Nanobody substitutions against a YhcH/YjgK/YiaL family protein

The target was a YhcH/YjgK/YiaL family protein from Seleniivibrio.

Target sequence: MAIVTVLDELINACADETVKKYLLSLKDEKSDAVRRIRSFSQPTFERFQITDSIFAIEQSFDTKDRELCFFESHRNYIDIQIIIDGSEQMELCRIEKLETDVPFDAGKDLIKYKLTDNASKLAFSGFDCAVYFPADAHLCVAKLGETSTVYKTVLKVPADGTFQAIFPNTFA

Starting nanobody: QLQLVESGGGLVQAGGSMRLSCAASGSIVSYEVGWHRQAPGKQRELVAAIRYDRIVYDDSVKGRFTISRDNTKNTVYLQMNSLKVEDTAVYYCARNPEWIDPLMYWGQGTQVTVSS

Folding the sequences together gives this model.
Amino acid sequence: MAIVTVLDELINACADETVKKYLLSLKDEKSDAVRRIRSFSQPTFERFQITDSIFAIEQSFDTKDRELCFFESHRNYIDIQIIIDGSEQMELCRIEKLETDVPFDAGKDLIKYKLTDNASKLAFSGFDCAVYFPADAHLCVAKLGETSTVYKTVLKVPADGTFQAIFPNTFA
Amino acid sequence: QLQLVESGGGLVQAGGSMRLSCAASGSIVSYEVGWHRQAPGKQRELVAAIRYDRIVYDDSVKGRFTISRDNTKNTVYLQMNSLKVEDTAVYYCARNPEWIDPLMYWGQGTQVTVSS
Repeated sequence: MAIVTVLDELINACADETVKKYLLSLKDEKSDAVRRIRSFSQPTFERFQITDSIFAIEQSFDTKDRELCFFESHRNYIDIQIIIDGSEQMELCRIEKLETDVPFDAGKDLIKYKLTDNASKLAFSGFDCAVYFPADAHLCVAKLGETSTVYKTVLKVPADGTFQAIFPNTFA
Repeated sequence: QLQLVESGGGLVQAGGSMRLSCAASGSIVSYEVGWHRQAPGKQRELVAAIRYDRIVYDDSVKGRFTISRDNTKNTVYLQMNSLKVEDTAVYYCARNPEWIDPLMYWGQGTQVTVSS
């Protein structure tokens, strides 16, 4: 079940010191992480290793018309999506409600789905967060009104119990 | 590496038509592909983009330009009608990056010149 939250709540719930250090760094404009991400041209997507099993896709892009976006899901990883700056519309829909467009690619850990107008629309800005589990198909990069330059990071956490170990209280 | 090759540019009179082609060396079906243009002394700007059957146009070309694709040939087209002198530019085909495929691929460009 997807989680919509804020960075401070992720930090407070985080039981892993290495992941928590990374999350804390996102609030510090002088940190290596924020300096890397703010240095990106648009669009940029770069991998950054956090632990042996957890990495981030650090990124910047200009938001675009929803028509050029797509729904996707992942089987082997959970997304923790964290906005650092800018405004983005994300959308959320359960995978069983969607028609597959590109079948599962094991090499990419990726399924793509046809657009639907029957999804939850989410307005995100600085330090808003979402956690998307394998059954949570999501659309990203869409305009929230006008075009915005977005700076964000997406942590990829193995879908093998690692998330529950790092966040043992599950925001429940 | 994905290669994109544009063709079809040249000289045309104002009010005329021209069709550009962008041939890809690999599959582009699941990706956003766009036509961009760069007039002398100007920044490169998006003209039209397509993902599957979903299309976006810049306001300056709506009703005059049509983007389309032939997936069996890995080719994207730009049909340009009612051309104006202001459409004079080098036109570039691009495949936009995604987080899983993070490289931007550009063609080398094709010149379109619209004479009055």

All structures and binding outcomes described here were predicted by computer, and none was measured.

The first candidate put methionine in place of the nanobody's Arg51 and isoleucine in place of Trp99. Arg51 had touched target Phe70 and hydrogen-bonded to the Leu68 backbone, while Trp99 had met target Phe45, Ile57, Glu72, His74 and Lys156. The pair was predicted to weaken binding greatly. No reliable pose emerged, perhaps because neither replacement could supply the original hydrogen bonds.

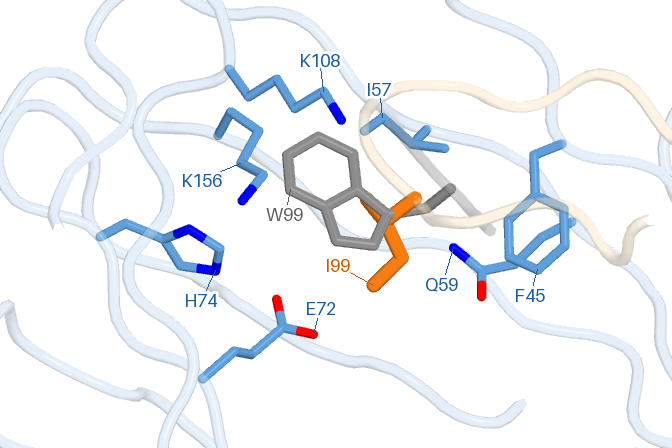
Isoleucine (orange) in place of Trp99 (gray), with target residues including Phe45, Ile57 and Glu72 in blue. Only one of the repeated predictions is pictured each time, with dashes for its possible hydrogen bonds; the text counts only contacts that most of the models share.

Histidine in place of Arg54 came with leucine in place of Glu98. Arg54 had hydrogen-bonded to the target backbone at Glu67 and Cys69, and Glu98 had formed a salt bridge with target Lys112. Predicted binding weakened sharply. The nanobody could not be placed with confidence, so lost polar contacts were only a possible cause.

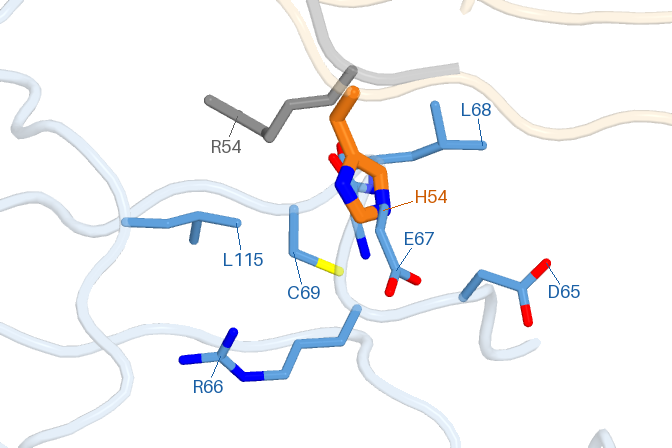
Histidine in place of Arg54, overlaid on the earlier pose near target Glu67 and Cys69.

Glutamine was tried in place of the nanobody's Asp101, the salt-bridge partner of target Lys108. This was predicted to weaken binding severely. The nanobody shifted, bringing Gln101 to target Lys64, Cys69, Phe70 and Val141, while its Ser30 and Tyr31 lost their hydrogen bonds. The charge may have helped anchor the starting pose.

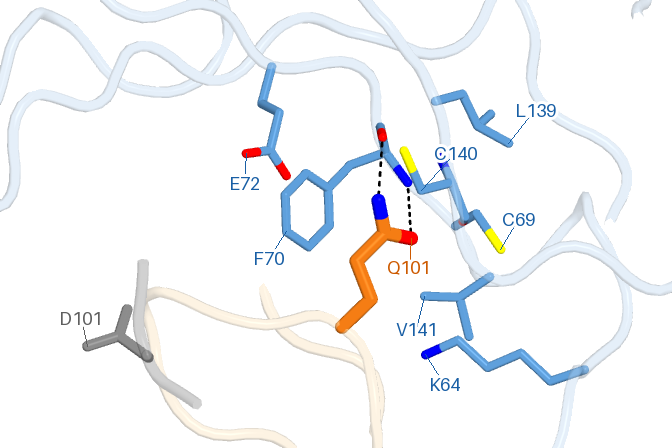
Glutamine in place of nanobody Asp101, with target Lys64, Phe70 and Val141.

Another candidate put tyrosine in place of both Ser30 and Ile100, leucine in place of Pro97 and methionine in place of Pro102. On the target, Ser30 had contacted Lys112, Ile100 had touched Lys108, and both prolines had rested on Phe45. The set was predicted to weaken binding. In a shifted pose, Tyr100 and Met102 met target Phe45, but Leu97 found no lasting partner and Glu98 lost its salt bridge, losses that possibly outweighed the new packing.

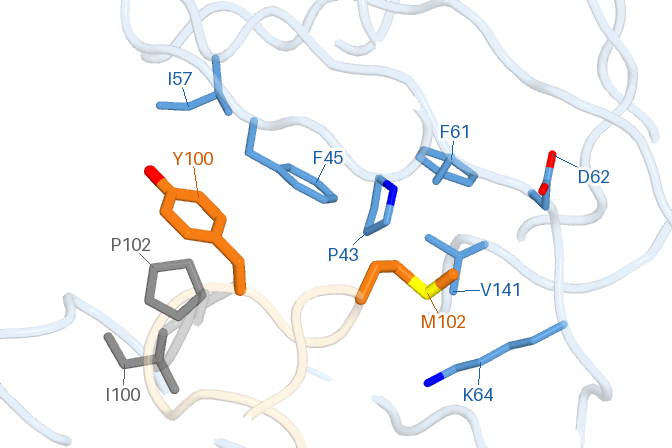
Methionine in place of Pro102 and tyrosine in place of Ile100, with target Phe45, Phe61 and Val141.

Phenylalanine alone went in place of Pro102, which had lain against target Phe45. The substitution was predicted to strengthen binding, and this candidate replaced the starting nanobody as the working design. The pose moved, and the ring settled against target Thr44, Gln59, Phe61 and Val141. It probably covered this partly hydrophobic surface more fully than proline could.

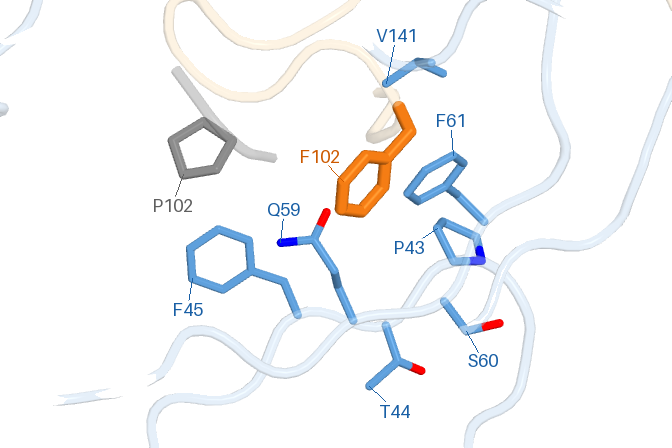
Phenylalanine in place of Pro102, with target Thr44, Gln59, Phe61 and Val141.

Next came aspartate in place of Glu32, isoleucine in place of Ala49, lysine in place of Arg54 and glutamate in place of Asn96. Glu32 and Arg54 had paired with target Lys64 and Asp117 respectively, Ala49 had touched target Leu68, and Asn96 had lacked a stable contact. Together they were predicted to weaken binding greatly. Crowding at Leu68 was conceivable, but without a dependable pose no substitution could be singled out.

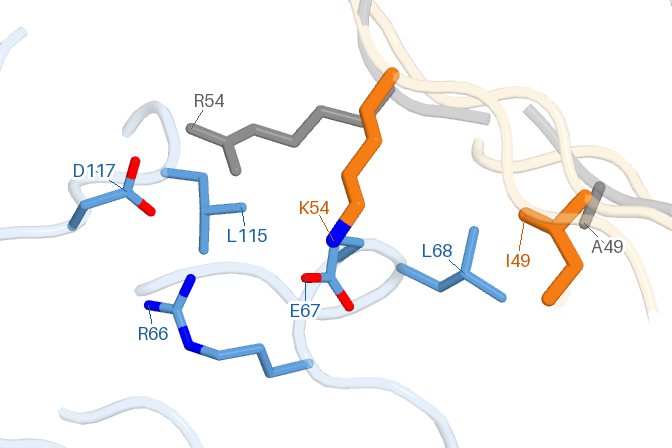
Lysine in place of Arg54 and isoleucine in place of Ala49, overlaid on the earlier pose near target Leu68 and Asp117.

Tryptophan in place of Ile100 accompanied valine in place of nanobody Asp101. In the working design, Ile100 lay on target Phe45 and Asp101 formed a salt bridge with target Lys64. Modelled binding was much weaker, and the pose uncertain. Valine could offer the lysine neither charge nor a side-chain hydrogen bond, and tryptophan may have been too bulky.

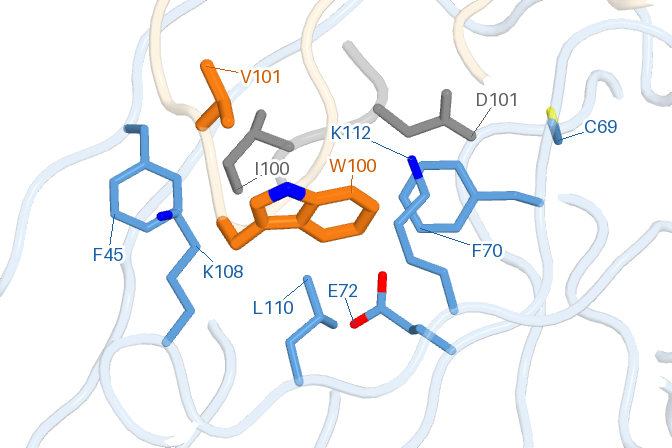
Tryptophan in place of Ile100 and valine in place of nanobody Asp101, overlaid on the earlier pose near target Phe45 and Phe70.

Phenylalanine in place of Ile100 altered only the residue resting on target Phe45. It was predicted to weaken binding substantially. The nanobody moved, and the ring lay instead against target Lys108, Leu110 and Lys112, suggesting that this version of the loop could not seat it beside Phe45.

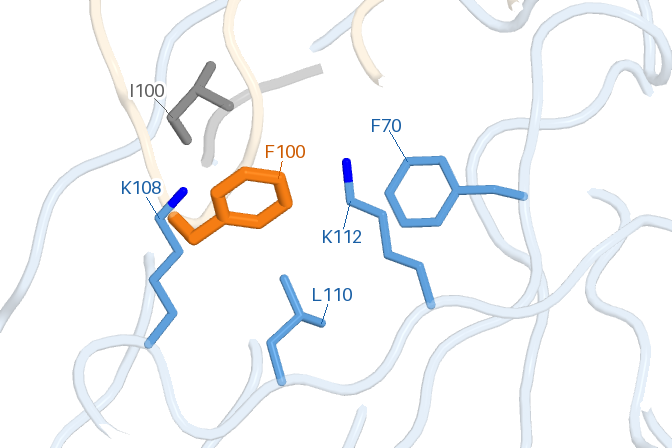
Phenylalanine in place of Ile100, with target Lys108, Leu110 and Lys112.

The following candidate combined glutamate in place of Asn96, tyrosine in place of Trp99, phenylalanine in place of Ile100 and glutamine in place of nanobody Asp101. Asn96 had no regular partner, Trp99 and Ile100 had shared target Phe45, and Asp101 had paired with target Lys64. The combination was predicted to strengthen binding and became the working design.

Glu96 formed salt bridges with target Lys64 and Lys112, and Tyr99 touched target Lys108 and Leu110. Phe100 lay against target Phe45 and Ile57, while Gln101 hydrogen-bonded to Lys64. Phe100 and Gln101 had each been unfavorable alone, so their effects apparently depended on their neighbors. Glu96 may have supplied the charge given up at position 101, although its contribution was not isolated.

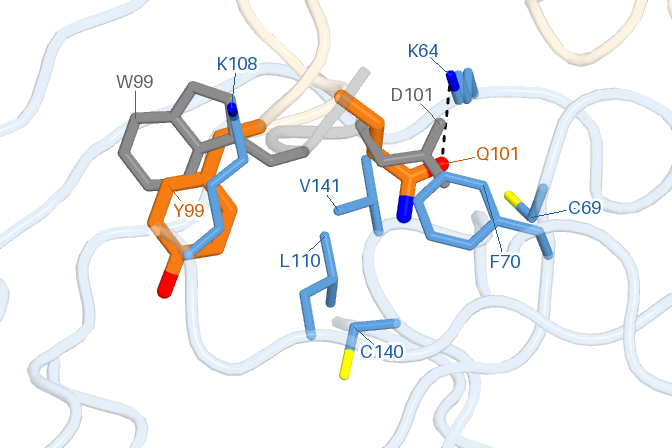
Glutamine in place of nanobody Asp101 and tyrosine in place of Trp99, with target Lys64, Phe70, Lys108 and Leu110.

Tyrosine went in place of Val56, which had touched target Asp65 and Leu68. A large weakening of binding was predicted. Tyrosine kept the same neighbors, while nanobody Glu96 lost its bridge to target Lys64. These modest changes did not explain the size of the effect.

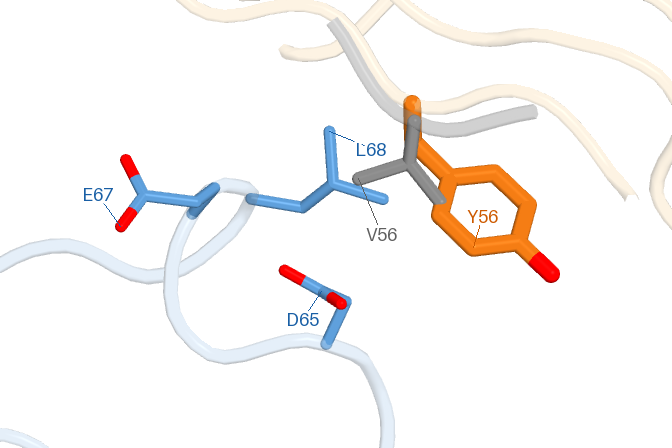
Tyrosine in place of Val56, with target Asp65, Glu67 and Leu68.

Valine in place of Glu32 was joined by asparagine in place of Tyr52, aspartate in place of Glu98 and phenylalanine in place of Met104. Glu32 had paired with target Lys64, Tyr52 had contacted target Asp101, Glu98 had met target Lys108 and Lys112, and Met104 had made no persistent contact. This candidate was predicted to weaken binding markedly. Asp98 gained a salt bridge to Lys108, but Val32 retained only contact with target Leu68, making the lost pairing with Lys64 a plausible cause.

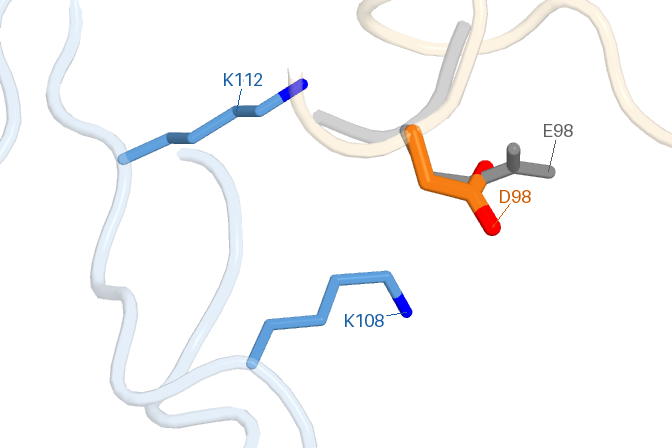
Aspartate in place of Glu98, with target Lys108 and Lys112.

Asparagine in place of Tyr52 was then paired with serine in place of Pro97. Tyr52 had leaned on and hydrogen-bonded to target Asp101, whereas Pro97 had only grazed target Lys112. The pair was predicted to strengthen binding and was carried forward. Asn52 kept the hydrogen bond, nanobody Ser30 gained one to the same aspartate, and Arg54 paired with target Glu67. Ser97 had no consistent partner. Either the smaller side chain at 52 or a freer loop could have helped.

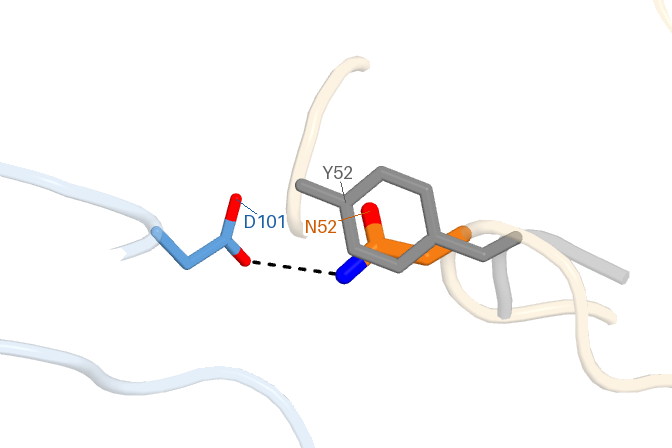
Asparagine in place of Tyr52, with target Asp101.

Aspartate was tried alone in place of Glu98, which had rested against target Lys108. Predicted binding was essentially unchanged, and the working design kept glutamate. Asp98 made a backbone hydrogen bond with Lys108, while nanobody Glu96 lost its bridge to target Lys64. Either acidic side chain seemed to suit this lysine-rich area.

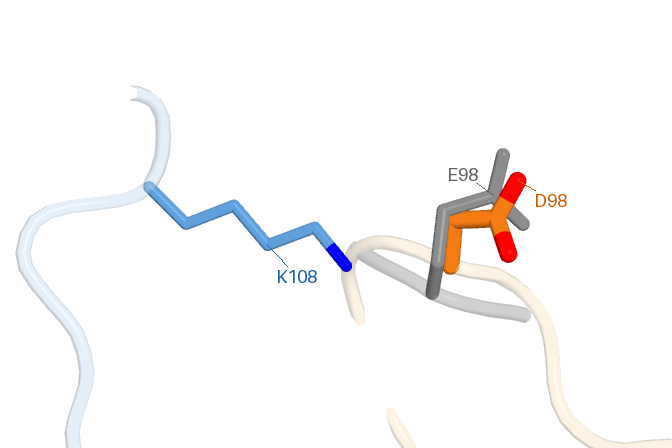
Aspartate in place of Glu98, with target Lys108.

A further candidate had asparagine in place of Ser30, arginine in place of Asn52, glycine in place of Arg54 and leucine in place of Phe100. Ser30 and Asn52 had hydrogen-bonded to target Asp101, Arg54 had paired with target Glu67, and Phe100 had covered target Phe45 and Ile57. The substitutions were predicted to weaken binding greatly. No trustworthy pose remained, although disrupted hydrogen bonds and lost aromatic packing were both possible reasons.

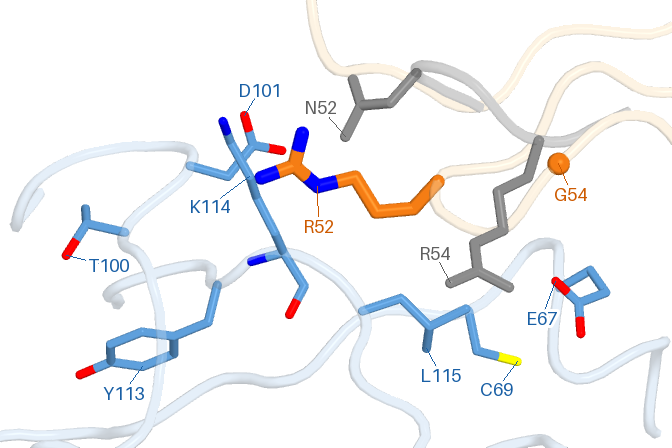
Arginine in place of Asn52 and glycine in place of Arg54, overlaid on the earlier pose near target Glu67, Asp101 and Leu115.

Methionine in place of Glu32 came with tryptophan in place of Arg54, aspartate in place of Val56 and phenylalanine in place of Leu103. The original residues' target partners had included Lys64, Glu67, Asp65 and Phe45, respectively. Computed binding weakened steeply. The salt bridges from positions 32 and 54 vanished, Asp56 made no sustained contact, and Phe103 merely brushed the target. Target Asp65 and Glu67 may have repelled the new aspartate.

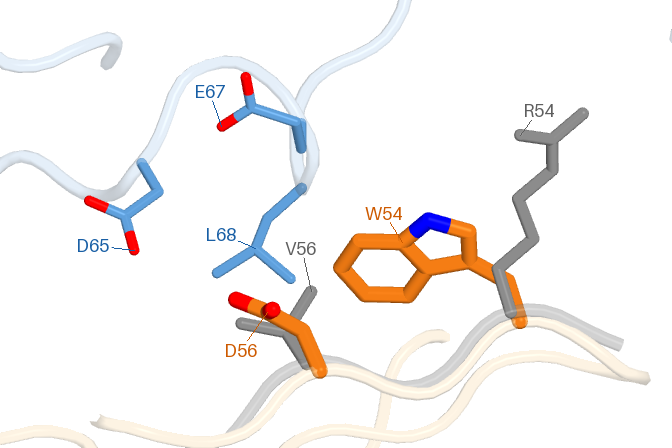
Tryptophan in place of Arg54 and aspartate in place of Val56, with target Asp65, Glu67 and Leu68.

Glycine alone went in place of Arg54, which had touched target Leu115 and paired with Glu67 close to the like-charged Arg66. This was predicted to leave binding about the same, and arginine was retained. Glycine only skimmed target Glu67 and Leu68. The arginine's contacts thus appeared to add little, perhaps because repulsion offset attraction.

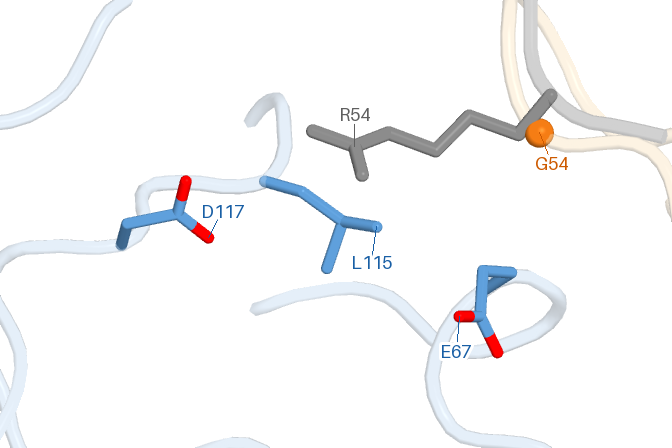
Glycine in place of Arg54, with target Glu67, Leu115 and Asp117.

The best design carried the new residues Asn52, Glu96, Ser97, Tyr99, Phe100, Gln101 and Phe102. Together they were predicted to strengthen binding greatly over the starting nanobody, with a confidently modelled interface.

Final nanobody: QLQLVESGGGLVQAGGSMRLSCAASGSIVSYEVGWHRQAPGKQRELVAAIRNDRIVYDDSVKGRFTISRDNTKNTVYLQMNSLKVEDTAVYYCARESEYFQFLMYWGQGTQVTVSS

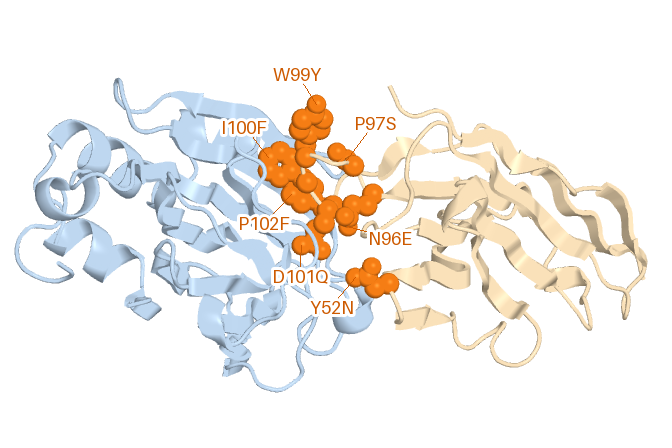
The whole final complex, with the target pale blue, the nanobody pale orange and the substituted side chains as orange spheres.

The predictions favored a nanobody that covered the target surface around Phe45, Ile57 and Phe61 with hydrophobic side chains: phenylalanines at 100 and 102 and leucine at 103. Only Phe102 showed a benefit as a single substitution. They also favored glutamates at 32 and 96 facing target Lys64, with the latter also reaching Lys112, and small hydrogen-bonding residues at 30 and 52 beside target Asp101. Nanobody Ala49, Arg51 and Val56 enclosed target Leu68, while Gln101 lay against target Lys64 and Phe70. Position 98 accepted either acid, and position 54 tolerated glycine.

The predictions argued against tyrosine at 56, and against introducing Phe100 or Gln101 without the accompanying loop substitutions. Removing the charge at 32, replacing Arg51 or placing an acid at 56 also appeared unfavorable, though each was examined only alongside other changes.